The site on this gammaproteobacterial acetolactate synthase posed a problem of mixed chemistry. It spanned several strands, a loop and a helix, with nonpolar and aromatic side chains lying among acids, amides and a lysine. A binder had to cover the greasy patches while offering partners to any polar groups it took out of water.

Target sequence: MTNNKHNETPVAHLSLICTSNSILLERLLQIVRYRGFQVLNMSSNDLDNGDTEVNFLVKGQAKLTTLKKSLETLIDVQQCYLTDDKAKLATLLEMGFSSMNNPFIGNSAQQQAVG

Starting design, a 65-residue minibinder: PTAAERRAGFQAKVLAVYSEDLPDDGASKAKFRRWLDLYLRYLRRNGIPEPPYAEHIAAVRRRLA

Structure prediction before any mutation:
């Protein structure tokens, strides 16, 4: 019963600032999945300088440091930030992924998985 | 709120969250400052005032100081 992995499947958030290209998101998703993580949510936005900002919410049992290093070795990834801190995740999930802010629609109706 | 305002609110929290663990070296701060600048440009180009997100932005600026 002392098994640390028994307790939960870790969830993490990542933010990346990337050089834009036509296969960026596919390449990022390939790496995330190759490293053993399931993507729960992803968003991308164009930045004023033409770069792309990508946000991921992921879960998985693999090492997050390995994922971060893999992403950072891509030439298109300029910055990569990541946290698995539960308080920080609660802050990010409260606002970004429940943006409807309607308990009936957002939480009880459960999510419309939108892209 | 509009989609742009929701993105602005989410992004302010993202910046604040990641600024807390930022390494204390100049290179790390310089990269993060570029990210903050892009966010502020986004607000300006979309006509979104800083006041709704001022506390998050202030926290980032204190960390980068």
């Amino acid at each position: 019963m002392t098994n640390n992995k028994h307790n939960e499947t870790p969830v993490a958030h990542l933010s990346l600032i990337c050089t834009s290209n036509s296969i960026l998101l596919e390449r990022l998703l390939q790496i995330v999945r190759y490293r053993g993580f399931q993507v729960l949510n992803m968003s991308s936005n164009d930045l004023d300088n033409g770069d792309t900002e990508v946000n991921f919410l992921v879960k998985g049992q693999a090492k997050l440091t390995t994922l971060k290093k893999s992403l950072e070795t891509l030439i298109d990834v300029q910055q990569c930030y990541l946290t698995d801190d539960k308080a920080k995740l609660a802050t990010l999930l409260e606002m970004g992924f429940s943006s409807m802010n309607n308990p009936f629609i957002g939480n009880s109706a459960q999510q419309q998985a939108v892209g | 709120p509009t989609a742009a305002e929701r993105r602005a609110g989410f992004q302010a929290k993202v910046l604040a969250v990641y600024s807390e663990d930022l390494p204390d070296d100049g290179a790390s701060k310089a990269k993060f400052r570029r990210w903050l600048d892009l966010y502020l440009r986004y607000l300006r180009r979309n006509g979104i005032p800083e006041p709704p997100y001022a506390e998050h932005i202030a926290a980032v600026r204190r960390r980068l100081a």

All structures and outcomes below were computed, and none was measured. Each variant was made from the current lead, initially the starting design, and every change was to the binder.

The first variant combined R7P, L38H, R41Q and Y42R. In helix 1, Arg7 had rested on the target's Asn45 and hydrogen-bonded to the backbone of Asp46. In helix 2, Leu38 had met target Asn49, while Arg41 lay against target Asp48 and Tyr42 grazed it. The changes yielded a binder predicted to grip the target far less firmly than the current lead. Pro7 lay against target Met100 and Asn102, His38 touched Leu47 and Asn49, Gln41 stayed on Asp48, and Arg42 made a salt bridge to Glu53 and touched Phe104. The bond to Asp46 was gone, and binder Phe10 left target Asn55. Proline may have distorted helix 1, though no single change could be blamed.

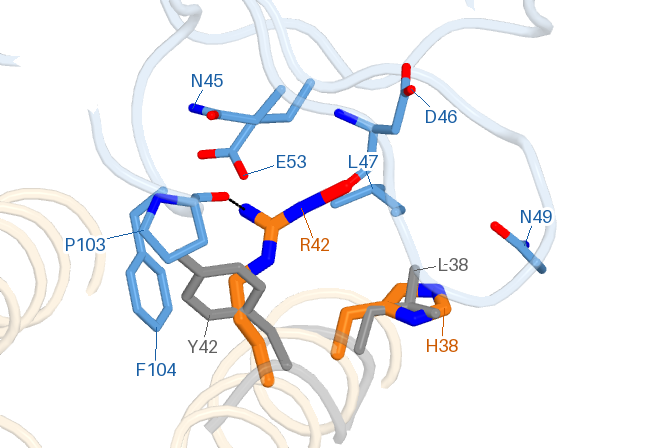
L38H and Y42R near target Leu47, Asn49, Glu53 and Phe104, with old side chains in gray, new ones in orange and target residues in blue. Each close-up shows one of several predicted models, with close polar atoms joined by dashes; the text goes by what most predictions agree on, which may be fewer bonds.

F32L replaced a helix 2 ring that had rested against the target's Tyr81. Our calculations indicated that it strongly disfavored complex formation. Leu32 only brushed Tyr81, which suggested that hydrophobicity alone was insufficient here and that the reach and flat face of the ring mattered.

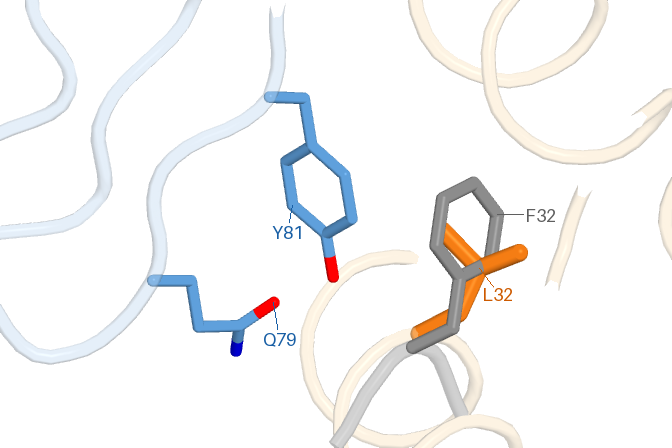
F32L beside target Gln79 and Tyr81.

G9A added a methyl group in helix 1, where Gly9 had made no lasting contact with the target. The modelled interaction lost a great deal of strength against the current lead. Ala9 grazed target Met95, and binder Arg41 came away from target Asp48. Alanine usually suits a helix better than glycine, and these small shifts did not explain so large a loss.

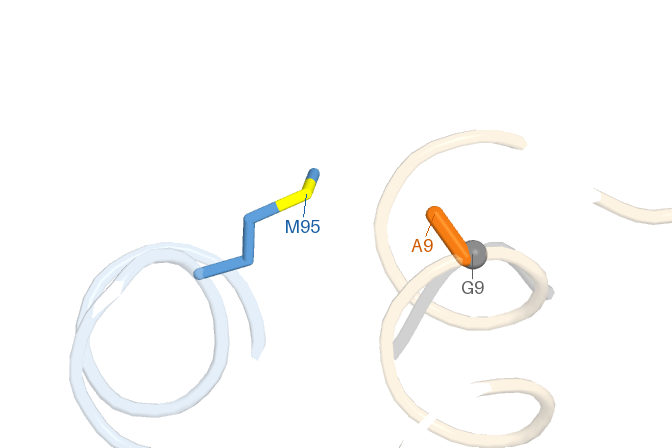
G9A beside target Met95.

R41K exchanged one positive side chain for another in helix 2, where Arg41 had leaned on the target's Asp48. The variant was predicted to bind about as strongly as the current lead, and it was not carried forward. Lys41 made only glancing contact with Asp48, so arginine's closer packing was probably contributing little.

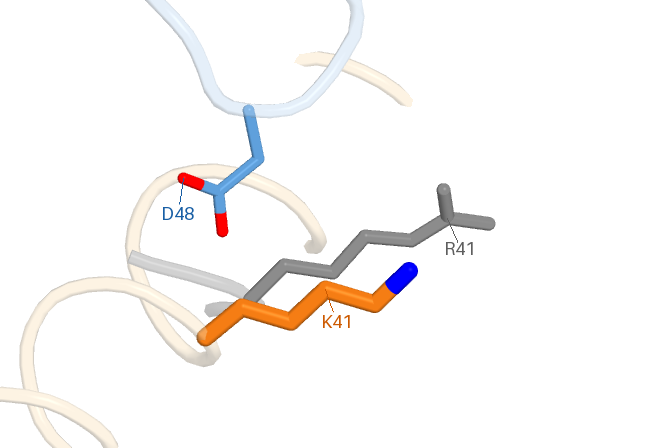
R41K beside target Asp48.

G9W, V14I, V17L and L38N were tried together. Gly9 had been free of the target, but further along helix 1, Val14 had sat on target Leu92 and Val17 on Lys88, Thr91 and Leu92. Binder Leu38 had touched target Asn49. With these changes, the computed interaction was severely undermined. The binder could not be placed reliably, so no new contacts could be read. Larger side chains may have crowded the meeting of helix 1 with the target helix, although the polar substitution at position 38 could also have contributed.

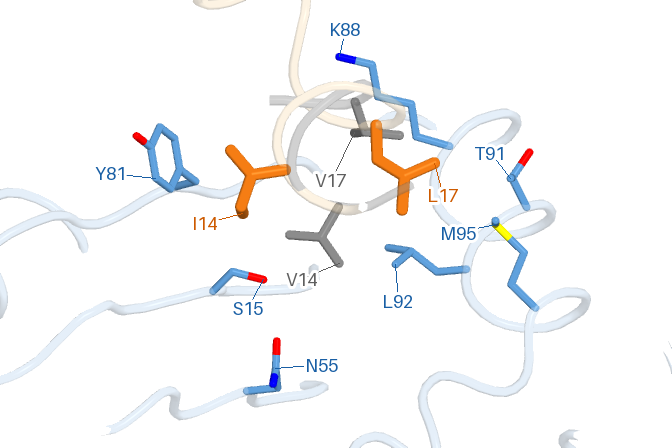
V17L and V14I near target Lys88, Thr91, Leu92 and Met95.

L22F put an aromatic ring in the loop after helix 1, where Leu22 had just reached the target's Tyr81. The main finding was that it greatly weakened the predicted interaction. No dependable arrangement of the complex emerged. The rigid ring might have fitted the loop poorly, but the faint original contact offered little explanation.

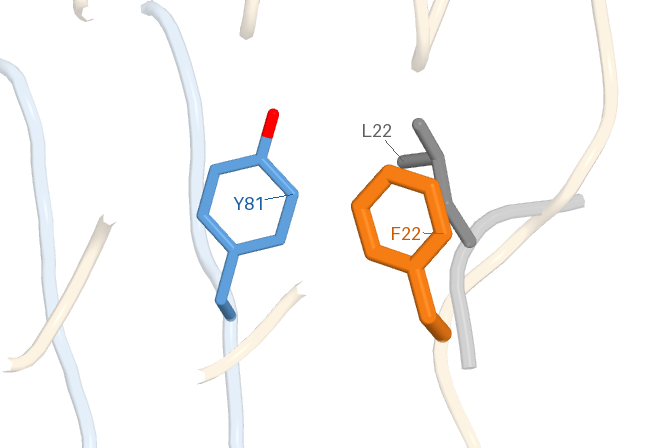
L22F beside target Tyr81, with the variant superimposed on the earlier design's pose.

Y18L removed a phenol from helix 1. Tyr18 had hydrogen-bonded to both the backbone and the side chain of target His13, while nestling among His13, Ser15, Tyr81, Leu82 and Thr83. The change yielded a binder expected to hold the target far less firmly than the current lead. Its position on the target became uncertain. Leucine has neither a hydroxyl nor a broad ring, so it probably gave up the hydrogen bonds and much of the packing at once.

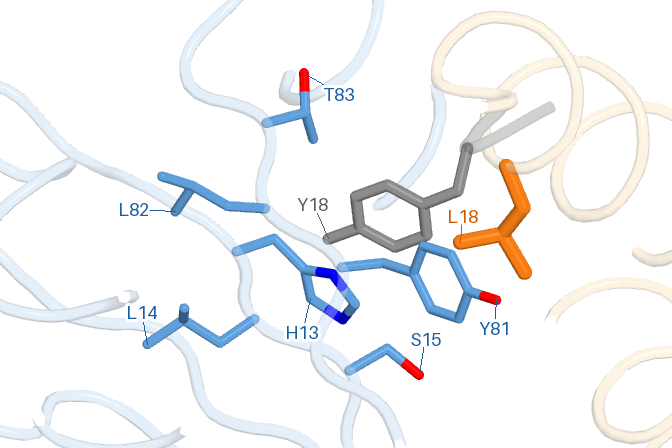
Y18L among target His13, Ser15, Tyr81, Leu82 and Thr83.

Y18H placed a smaller, polar ring at the same position, where tyrosine had bridged the target strands bearing His13 and Tyr81. Our calculations indicated that this heavily disfavored complex formation. Again there was no trustworthy geometry to inspect. Histidine is aromatic and can form hydrogen bonds, so the two substitutions together suggested a need for tyrosine's particular length and shape.

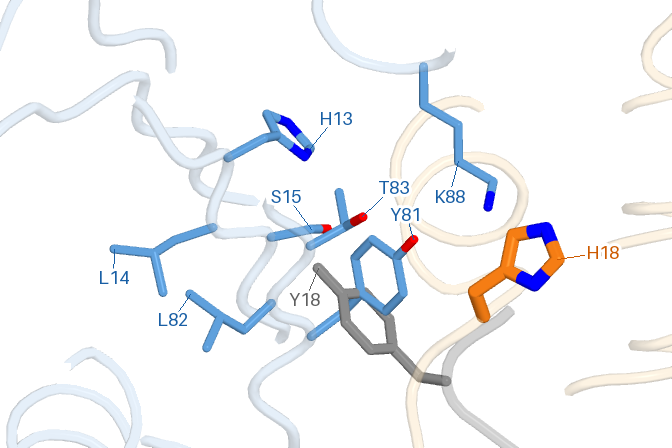
Y18H among target His13, Ser15, Tyr81, Thr83 and Lys88.

R41S shortened the helix 2 side chain that had lain against target Asp48 and removed its charge. The predicted interaction gained strength over the current lead. Ser41 kept contact with Asp48 and added a hydrogen bond to it. Since lysine had been no better than arginine, a short, well-placed hydroxyl seemed to suit this carboxylate better than a long, flexible cation. The R41S variant became the current lead.

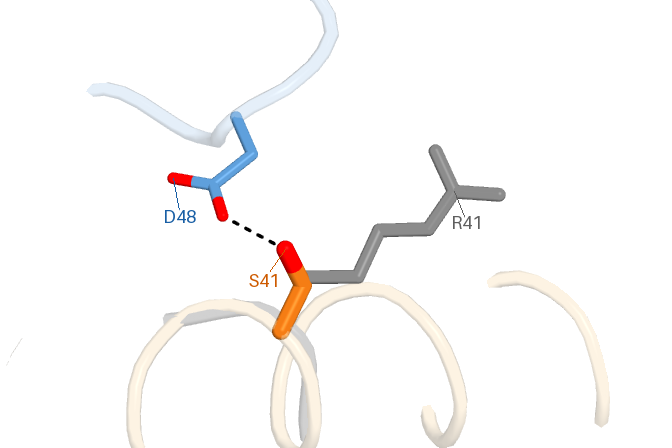
R41S beside target Asp48.

On that background came D21V, K31R, F32Y and L38M. Asp21 in helix 1 had formed a salt bridge with target Lys88. In helix 2, Lys31 had touched target Gln79 and hydrogen-bonded to it through its own backbone, Phe32 had met target Tyr81, and Leu38 had covered target Leu47 and Asn49. The variant was computed to bind much less strongly than the current lead. Its contacts could not be assigned with confidence. Valine cannot form a salt bridge, and a hydroxyl at position 32 may have been hard to accommodate, but the effects were not separated.

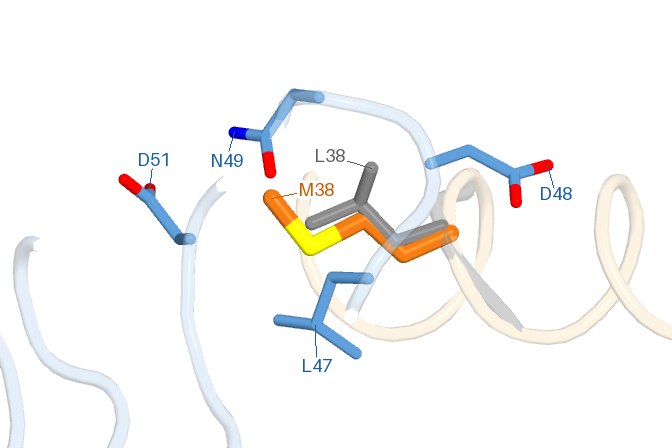
L38M near target Leu47, Asp48 and Asn49, with the variant overlaid on the earlier design's pose.

Another variant carried F10M, V14A, Y18F and S41D. Phe10 had rested on target Asn55 and Val14 on target Leu92, while Tyr18 and Ser41 had hydrogen-bonded to target His13 and Asp48, respectively. Owing to these changes, the modelled interaction was badly undermined, and no reliable placement was found. Several causes were plausible: phenylalanine lacks the bonding hydroxyl, alanine covers less surface than valine, and Asp41 would bring a negative charge close to the target's Asp48.

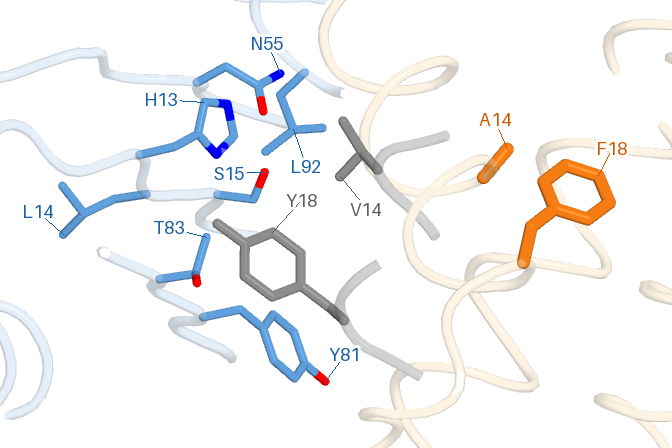
Y18F and V14A near target His13, Tyr81 and Leu92, with the variant superimposed on the earlier design's pose.

E20P altered a residue near the end of helix 1, where Glu20 had lain along target Lys88 and paired with its charge. The point to note was a sharp weakening of the predicted interaction. The model gave no dependable binding geometry. Proline removes both the carboxylate and a backbone hydrogen-bond donor, so it probably cost the salt bridge and disturbed the helix as well.

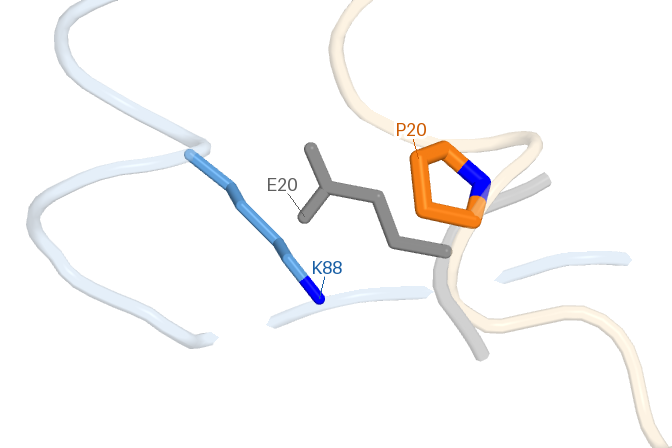
E20P beside target Lys88, with the variant overlaid on the earlier design's pose.

R34E reversed a charge in helix 2, where Arg34 of the current lead had hydrogen-bonded to target Gln78. It yielded a binder predicted to grip the target about as firmly as before, and the lead kept its arginine. Glu34 made no persistent target contact. The lost bond was apparently worth little, as is common for polar contacts that water can replace.

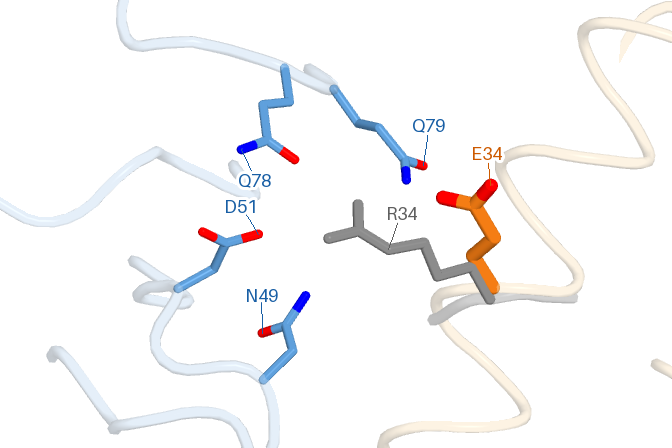
R34E near target Asn49, Asp51, Gln78 and Gln79.

K13W introduced an indole in helix 1, where Lys13 had touched target Thr91. Our calculations indicated that it disfavored complex formation. Trp13 retained Thr91 and also reached target Met95, so the contacts alone did not account for the decline. Losing a positive charge near the target's Glu94 was one possible cause.

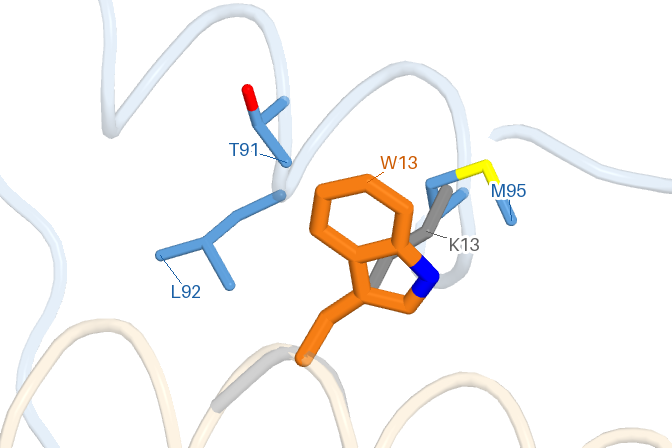
K13W near target Thr91, Leu92 and Met95.

S19A, A27R, Y42F and H56Q were made together. Ser19, Ala27 and His56, in helices 1, 2 and 3 respectively, had not engaged the target steadily, and Tyr42 had only skimmed target Asp48. The computed interaction gained strength over the current lead. Phe42 hydrogen-bonded to Asp48 through its own backbone, while the other new residues still made no lasting contact. Removing the hydroxyl may have let helix 2 settle against the target loop, and alanine may have steadied helix 1, but no change was tested alone. All four were carried forward alongside R41S.

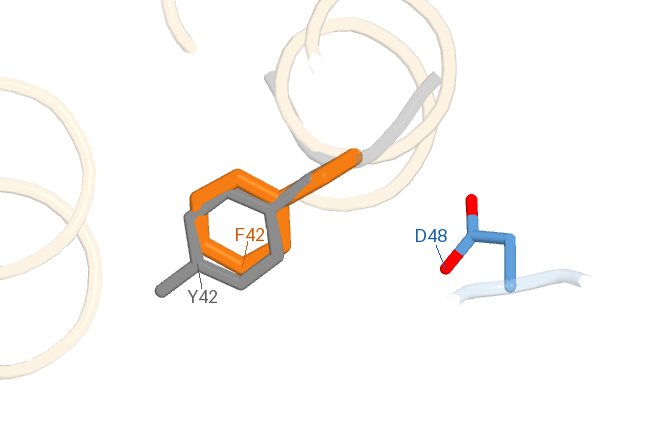
Y42F beside target Asp48.

K13L, L36F, L38Y and F42W were then applied to this lead. Lys13 had touched target Thr91 and formed a salt bridge with Glu94. In helix 2, Leu36 had had no steady target partner, Leu38 had spanned target Leu47, Asp48 and Asn49, and Phe42 had made its backbone bond to Asp48. The variant was predicted to bind less strongly than the current lead. Leu13 kept Thr91 without the salt bridge, Phe36 stayed clear of the target, and Trp42 merely grazed Asp48. Tyr38 touched Leu47 and Asn49 and gained a hydrogen bond to the Asp48 backbone. Elsewhere, binder Arg7 and Ser41 lost their bonds to target Asp46 and Asp48, and binder Trp35 lost its packing against target Glu53. The larger rings may have displaced helix 2, though their share of the loss remained unknown.

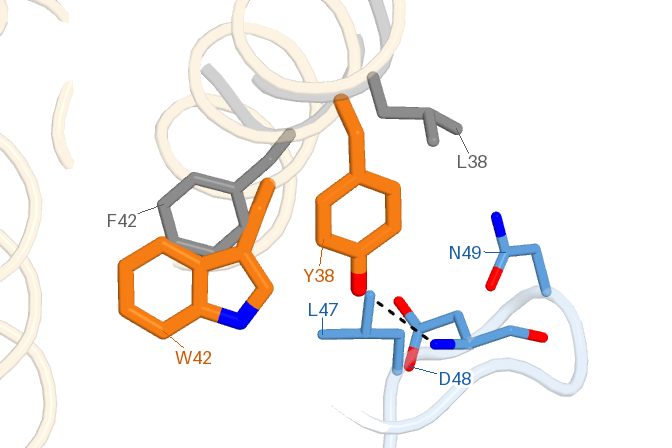
L38Y and F42W near target Leu47, Asp48 and Asn49.

The best design overall carried S19A, A27R, R41S, Y42F and H56Q. It was predicted to bind better than the starting design, and its interface was modelled with confidence.

Final sequence: PTAAERRAGFQAKVLAVYAEDLPDDGRSKAKFRRWLDLYLSFLRRNGIPEPPYAEQIAAVRRRLA

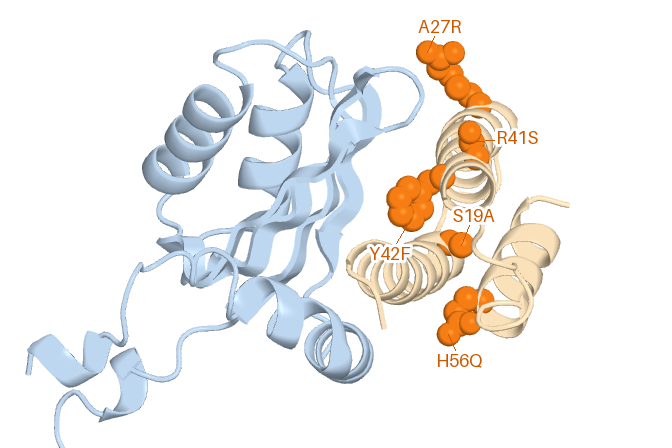
The whole final complex, with the target in pale blue, the binder in pale orange and the side chains that differ from the start as orange spheres.

Taken together, the predictions favored a binder with aromatic anchors on the target's strands: Tyr18 bonded to target His13, and Phe32 against target Tyr81. Binder Trp35 covered target Ser15, Ile17, Glu53 and Tyr81, and binder Gln11 bonded to Glu53, though neither was varied. Facing the target helix, the favored design kept compact valines at positions 14 and 17 on Leu92, acids at 20 and 21 for Lys88, and a lysine at 13 for Glu94. Arg7 and Phe10 held target Asn45 and Asn55. Of these helix 1 residues, only Lys13, Tyr18 and Glu20 were tested singly.

At the target's Asp48 loop, the predictions preferred a small hydrogen-bond donor, serine, at position 41, accompanied in the best design by Leu38, Phe42 and a salt bridge from Arg45. Position 34 tolerated either charge. The calculations went against variants with proline in helix 1, replacements for Gly9, phenylalanine at 22, smaller side chains at 18 or 32, or added bulk at 13. They also disfavored combinations that enlarged several interface residues at once, even where a new contact appeared.